The site on this phosphoribosyltransferase from the Parcubacteria group posed a mixed chemical problem: oily helical surfaces lay beside loops carrying charges of both signs, and covering such a surface means displacing water from both kinds of group.

Target sequence: MWEKIKNLVLDMIFPIPDLPLGLTVNNTLFCAVCRARLAENKKICHRQAPYLLGAAVNYNEAAIRQMIWQLKYRGRTGIAFLLARLLRDYLQKLNLNLKNYLIVPVPLSKERLRERGYNQAALIAKIVAEDLKMEFAENILTRIRHASPQVGAKDWTERKKNVAGCFVCPKPIKGQNILLVDDVSTSGATLNEAAKTLKAAGAKKIIGLVVAKAN

The starting minibinder, 67 residues long: GKRPPSIKVELEPFVDNNGRPMTLATLRIFNEDGEYGEFAFLFAQAPDSPKFKRRFQSVLDKFRAAM

Folding the sequences together gives this model.
Amino acid sequence: MWEKIKNLVLDMIFPIPDLPLGLTVNNTLFCAVCRARLAENKKICHRQAPYLLGAAVNYNEAAIRQMIWQLKYRGRTGIAFLLARLLRDYLQKLNLNLKNYLIVPVPLSKERLRERGYNQAALIAKIVAEDLKMEFAENILTRIRHASPQVGAKDWTERKKNVAGCFVCPKPIKGQNILLVDDVSTSGATLNEAAKTLKAAGAKKIIGLVVAKAN
Amino acid sequence: GKRPPSIKVELEPFVDNNGRPMTLATLRIFNEDGEYGEFAFLFAQAPDSPKFKRRFQSVLDKFRAAM
């Protein structure tokens, strides 16, 4: 009975013709610093960057903004299946060998987790991991800032959007390739700090994978 | 008499970058033990259009037949 519903949903999700509603699914990785497309020769224009950026679509797509908004602010966790499918389609277009990669979601702040009740990056990452039969680890990366790291002004300061020193990876992960998952990348600050933390802990190759990037 | 599973539906209309009417449809599936899961579908039609109604009814019929 419930196995039939699971199979029905998988059939509907994968062959749904309206999901790619004129969305341009990217077919390359991007530089984490300048967002330039990486050519077929895989030339890296900013060698100091701690990761390569993978983004399935651009954030300027209205359907994407609507789905992400609903997932983040309306509790529509079923949208994680749609977004995970976009990532799967994107990863298939990249045709990368991810066999020895560990999927790690970017952790949500404790305050935001209380407000939302779930980590949307973890929901998406877990579905991708199950679908691609990849190893998933939610506790490799920990957010150490709690409710009140900045007493006083609560403006749009760079300090509030700056996540410097916000992550820890308490266990060494030497030699591990990481697929670091988040829902969106706007400035890249969050992925940059998370990737720097993982590199300091010994990570080898890091791909920061998001559903959508800003240009 | 066993209690049949049920589906709760939410339809969210919006417009894409080209002015095309769209619907995000969310289905919440309940079984005897409570909520089994939540699933979402995207349609390139407004929720009041006849084409959407036919296409969405086909989705619902498949879920009901499987339940």

All structures and binding judgments here came from prediction, and none was measured. Each candidate made replacements in the current lead, initially the starting binder, and was compared with it.

## Candidate 1: Y36R and L42M

Both replacements fell in the binder's third strand. The starting design had no reliable placement on the target, so its contacts were unknown. With Y36R and L42M in place, the binder was predicted to bind about as well as before. It remained unplaced, and neither replacement was kept.

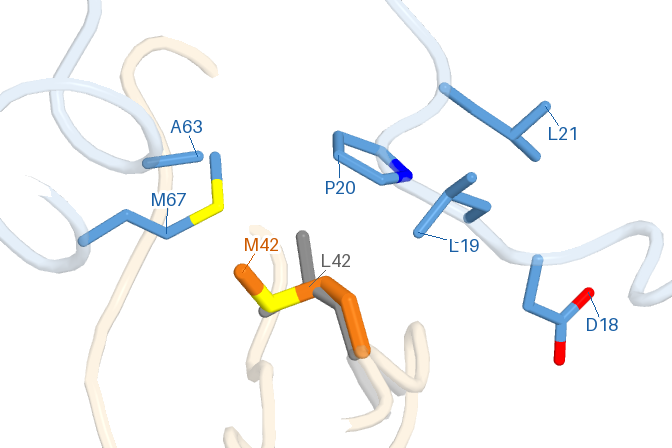
L42M is shown with target D18, L19, P20, L21, A63 and M67, the old side chain in gray, the new in orange and target residues in blue. These views use one predicted model apiece and draw its polar contacts as dashes; some don't hold up in repeat predictions, and the text doesn't count them.

## Candidate 2: V15K and E38D

V15K added a positive charge to the first strand, and E38D shortened an acid in the third. The modelled variant was seemingly no different as a binder and was set aside. Its position was too uncertain to interpret.

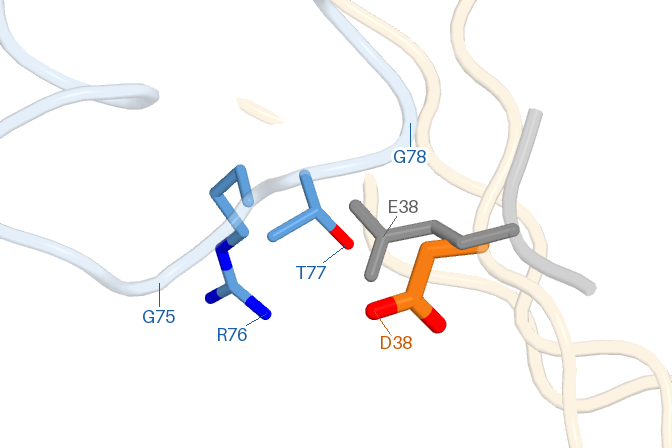
E38D is shown with target G75, R76, T77 and G78.

## Candidate 3: E10M and E38S

Glutamates in the first and third strands became methionine and serine. The predicted complex seemed more loosely bound, and the pair was dropped. Losing negative charge may have mattered, but there were no dependable contacts to confirm this.

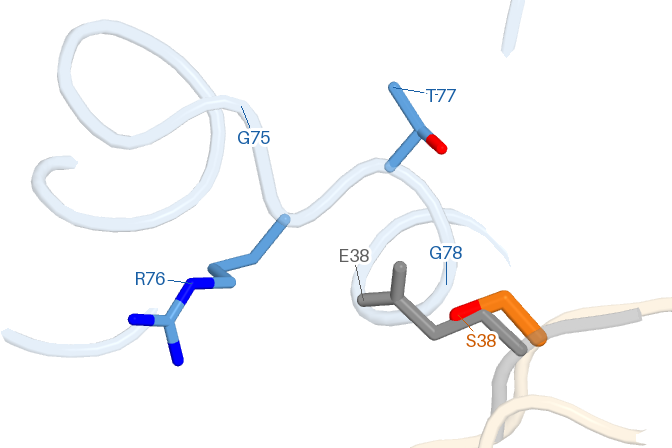
E38S appears beside target G75 through G78.

## Candidate 4: M67L

The binder's terminal methionine became a branched leucine. Adding M67L was expected to make little difference to binding. No clear interface emerged, and the current lead stood.

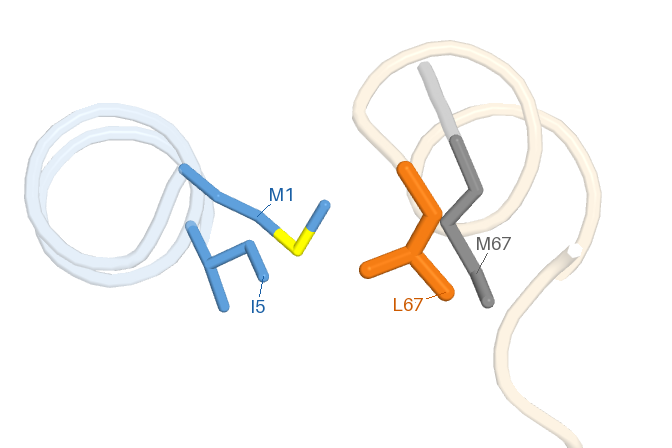
M67L is shown with target M1 and I5.

## Candidate 5: E38D

Here the third-strand acid was shortened on its own. With E38D swapped in, the binder ended up with predicted binding much like the current lead's. The charge-preserving replacement appeared tolerated, though the pose stayed unresolved and the candidate was not kept.

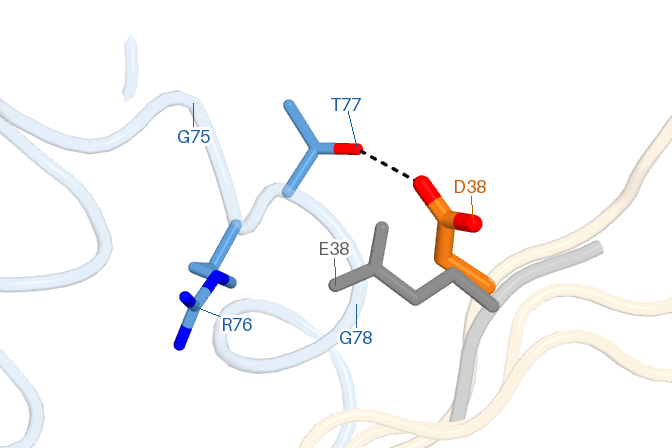
E38D appears alongside target G75 through G78.

## Candidate 6: A66M

An alanine at the end of the binder's helix became a longer, flexible methionine. The variant was predicted to keep roughly the current lead's affinity. The added bulk brought no settled placement and was not carried forward.

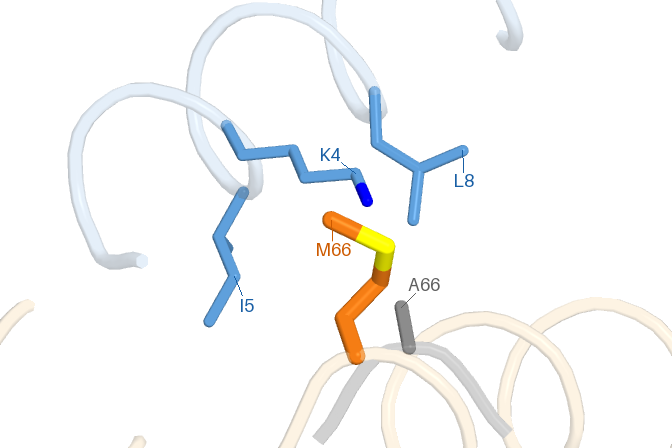
A66M is shown with target K4, I5 and L8.

## Candidate 7: E10Q and F43H

E10Q neutralized a first-strand acid, while F43H made a third-strand ring more polar. With both in place, the modelled binder plausibly bound worse and was discarded. Lost charge or lost hydrophobicity could have been responsible, and no trustworthy pose distinguished them.

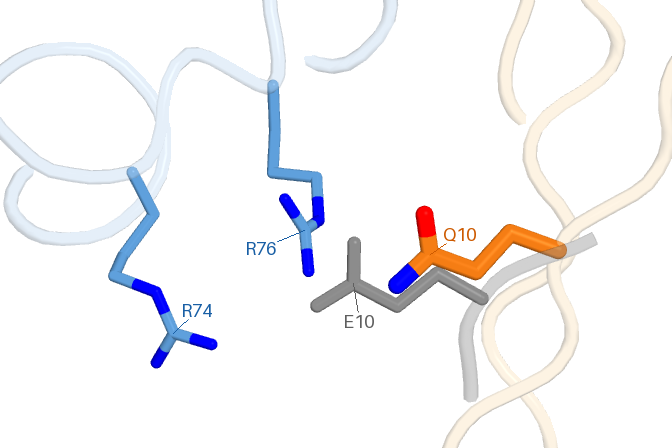
E10Q is shown with target R74 and R76.

## Candidate 8: V59D and F63A

In the binder's helix, a valine became an acid and a phenylalanine lost its ring. Modelled with the target, this variant was seemingly a weaker binder and was rejected. Its contacts were undefined, but stripping nonpolar surface from one helical face was a plausible cause.

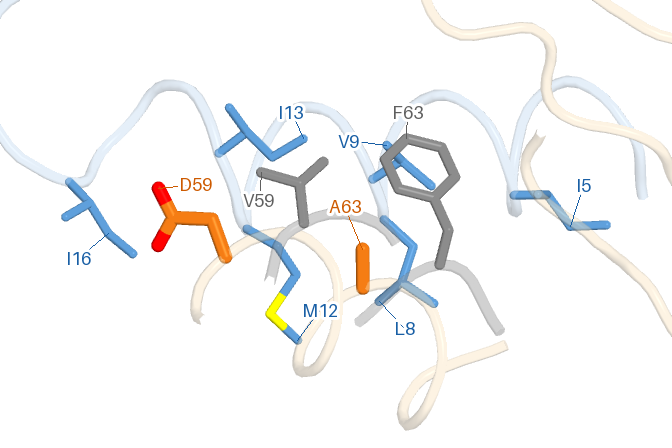
V59D and F63A appear with target I5, L8, V9, M12, I13 and I16.

## Candidate 9: Y36W and E38S

These third-strand replacements enlarged an aromatic side chain and removed an acid. The computed complex seemed less tightly bound, so the current lead stayed. E38S had now appeared in two weaker candidates, but neither isolated it or offered interpretable contacts.

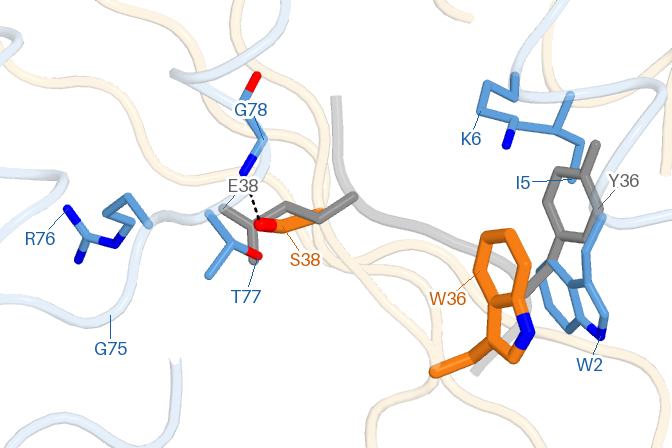
Y36W and E38S appear with target W2, I5, K6 and G75 through G78.

## Candidate 10: E12R

This replacement reversed the charge of a first-strand glutamate whose partners were unknown. Adding E12R was expected to leave binding about the same. The arginine lay against target Q66, a contact that apparently offered no net benefit, and it was not kept.

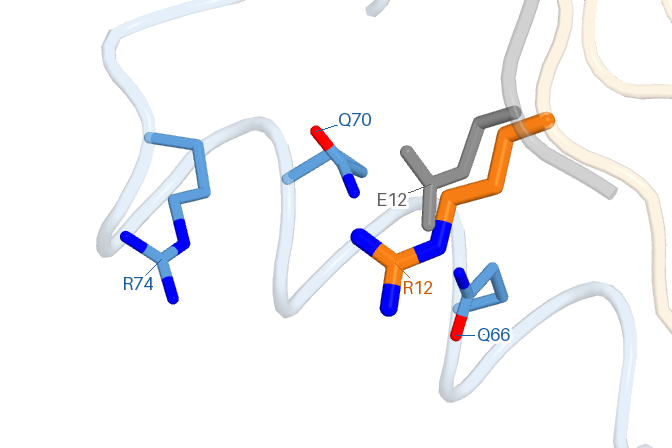
E12R is shown with target Q66, Q70 and R74.

## Candidate 11: F39P and F63D

Phenylalanines in the third strand and the helix became proline and aspartate. With these swapped in, the design ended up a weaker binder in the prediction and was dropped. No pose could be trusted, but proline may have disrupted the strand's hydrogen bonding, and both replacements removed oily rings.

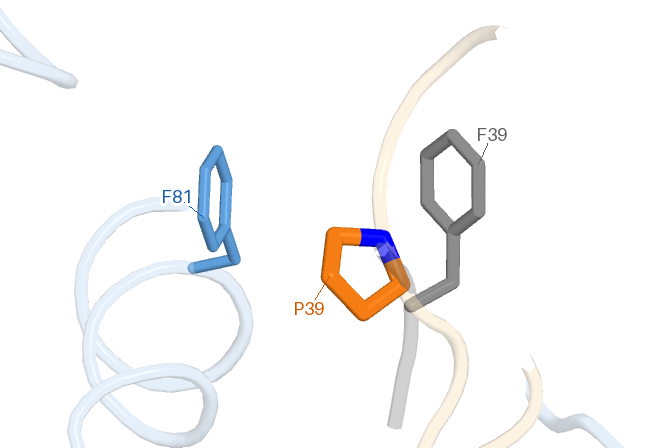
F39P is shown near target F81, with the old binder laid onto the new pose.

## Candidate 12: T26F and R55Y

A second-strand threonine and a helical arginine, neither with assignable contacts, both became aromatic. The variant was predicted to gain a great deal of affinity and became the current lead.

The binder now had a defined placement. Its F26 rested against target Q70, R76 and I79, while its Y55 met target I16 and D18 and hydrogen-bonded to the latter. A phenyl ring could plausibly cover the isoleucine and the aliphatic parts of its polar neighbours better than threonine could, although this paired change did not separate the two contributions.

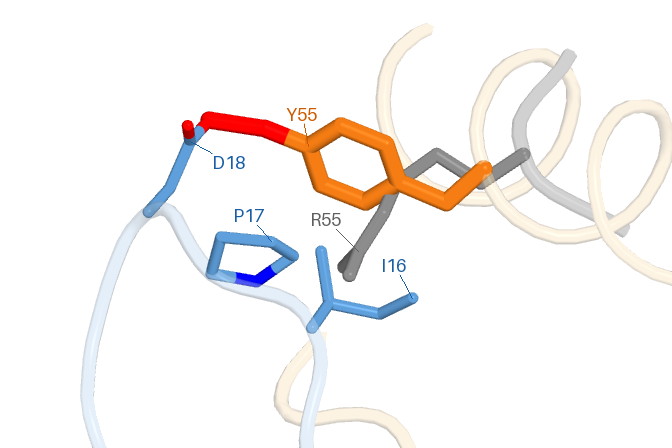
R55Y is shown with target I16, P17 and D18.

## Candidate 13: N17P and F39Y

Binder N17, in a loop, had hydrogen-bonded to the backbone of target N60 and A62. Binder F39, in the third strand, had sat among target I5, K6, V9 and F81. With N17P and F39Y in place, the binder was predicted to bind far worse, and both were discarded.

Proline touched target A62 but made neither hydrogen bond. Tyrosine kept the old ring's partners except target K6, and binder Y55 stopped packing against target D18. Losing the loop's hydrogen-bond donor, pushing a hydroxyl into an oily patch, or both could explain the decline.

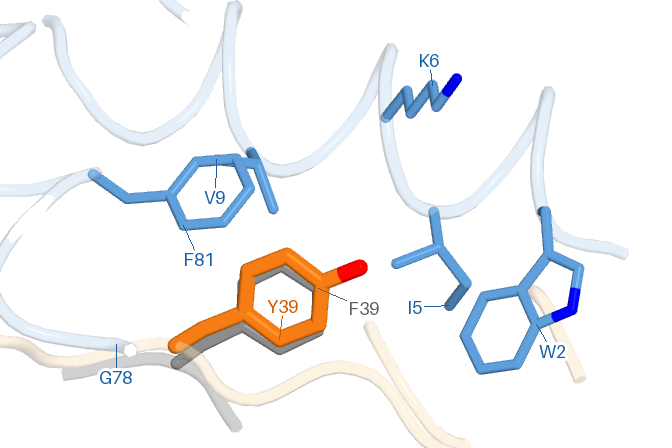
F39Y is shown with target W2, I5, K6, V9, G78 and F81.

## Candidate 14: F63L

The binder's helical F63 had contacted target I5, L8, V9 and M12. The F63L variant, modelled in complex, was seemingly a stronger binder and became the current lead.

Leucine retained only target I5 and M12. Elsewhere, binder N17 reached target E61 and binder F41 reached target I13, while binder L24 left target M67 and binder E38 lost its packing and salt bridge with target R76. A smaller but still hydrophobic side chain may have let the interface settle differently, though these mixed changes did not fully explain the gain.

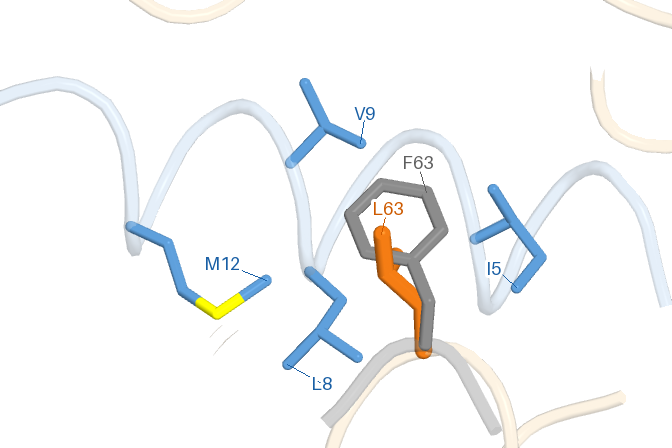
F63L is shown with target I5, L8, V9 and M12.

## Candidate 15: E38D and Y55R

Binder E38 had only grazed target G75 through G78 and F81. Binder Y55 had lain against target I16 and L19 and hydrogen-bonded to target D18. With E38D and Y55R, the predicted complex seemed more tightly bound, and both were carried forward.

The restored arginine kept target I16 and formed a salt bridge with target D18. The aspartate skimmed target T77, G78 and F81, and binder N17 lost target E61. Charge pairing was a likely source of the gain, since E38D alone had been neutral, but that comparison came from a different background.

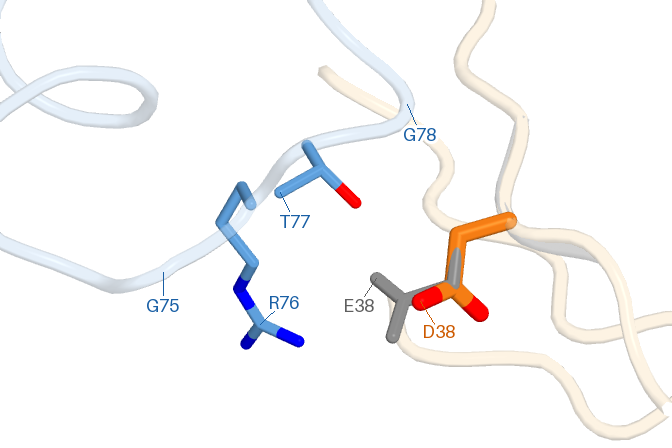
E38D is drawn with target G75, R76, T77 and G78.

## Candidate 16: R20K and D38G

Binder R20, in the second strand, had leaned on target P20 and hydrogen-bonded to its backbone, while binder D38 had brushed target T77, G78 and F81. Adding R20K and D38G was expected to make binding much weaker, so neither was kept.

Lysine found no consistent partner, and glycine only grazed target G78 and F81. Binder E12, N17 and A40 lost their hydrogen bond or packing with target Q70, A62 and G78, respectively. New contacts from binder L24, Y36 and L63 to target M67, W2 and L8 did not compensate. Lysine probably could not reproduce arginine's reach and hydrogen bonding, and glycine may have loosened the strand.

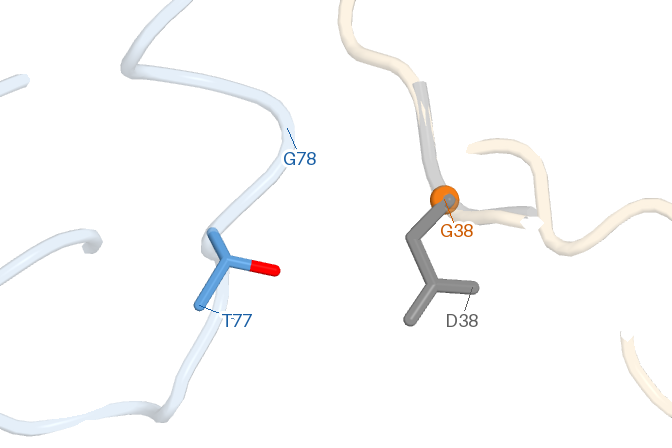
D38G is shown with target T77 and G78.

## Candidate 17: E10S and L63R

Binder E10 had formed a salt bridge with target R76, and binder L63 had nestled against target I5 and M12. With E10S and L63R swapped in, the design ended up a far weaker binder by prediction and was rejected.

Serine made a hydrogen bond to target R76 in place of the ion pair, and arginine retained only target M12. Binder E12, N31 and F39 lost target Q70, M1 and W2, respectively, although binder L24 regained target M67. The missing salt bridge and a new charge beside a nonpolar helix were both plausible costs.

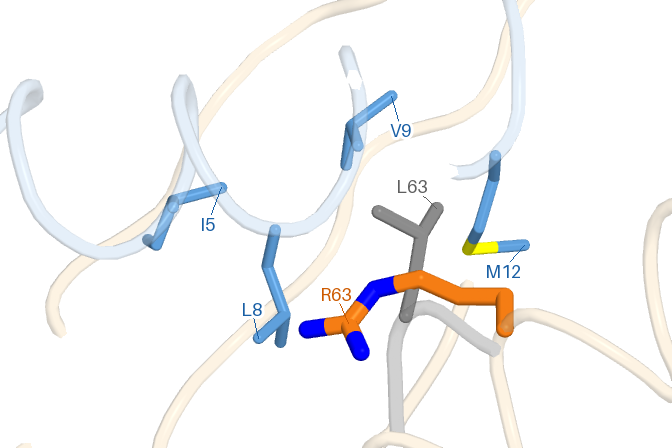
L63R is shown with target I5, L8, V9 and M12.

## What the predictions favored

The best design overall was candidate 15, which differed from the start by T26F, E38D and F63L. It was predicted to bind far better than the start, with a confidently modelled interface.

Final sequence: GKRPPSIKVELEPFVDNNGRPMTLAFLRIFNEDGEYGDFAFLFAQAPDSPKFKRRFQSVLDKLRAAM

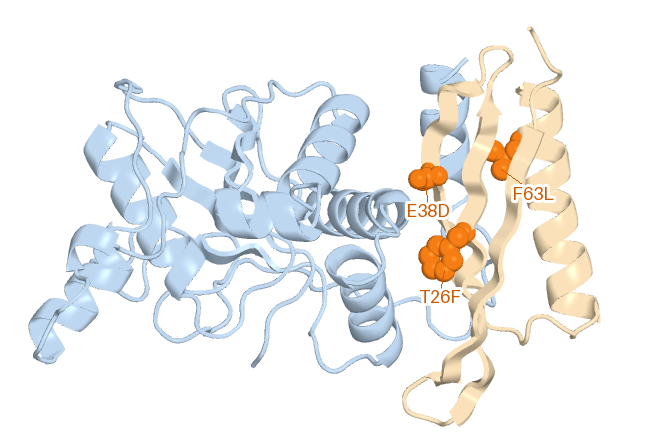
The final complex is shown with the target in pale blue, the binder in pale orange and side chains that differ from the start as orange spheres.

The predictions favored a broad hydrophobic face. Binder F26 covered target Q70, R76 and I79, and was the only replacement retained from the large gain, though it was never tested alone. Binder F39, F41, V59 and L63 lined the target's oily N-terminal stretch, with leucine preferred to phenylalanine at position 63. Binder L24, A40 and L42 extended the packing toward target I79 and L82.

Around that face, the favored design matched polar groups: binder E10 with target R76, binder E12 with target Q70, and binder K51 and R55 with target D18. Binder N17 and R20 hydrogen-bonded to the target's backbone.

The predictions argued against charges at binder positions 59 and 63, removal of the acids at 10 and 38, and the replacements tried at binder N17, R20 and F39. Each of those cautions rested on paired replacements, so the individual costs remained uncertain.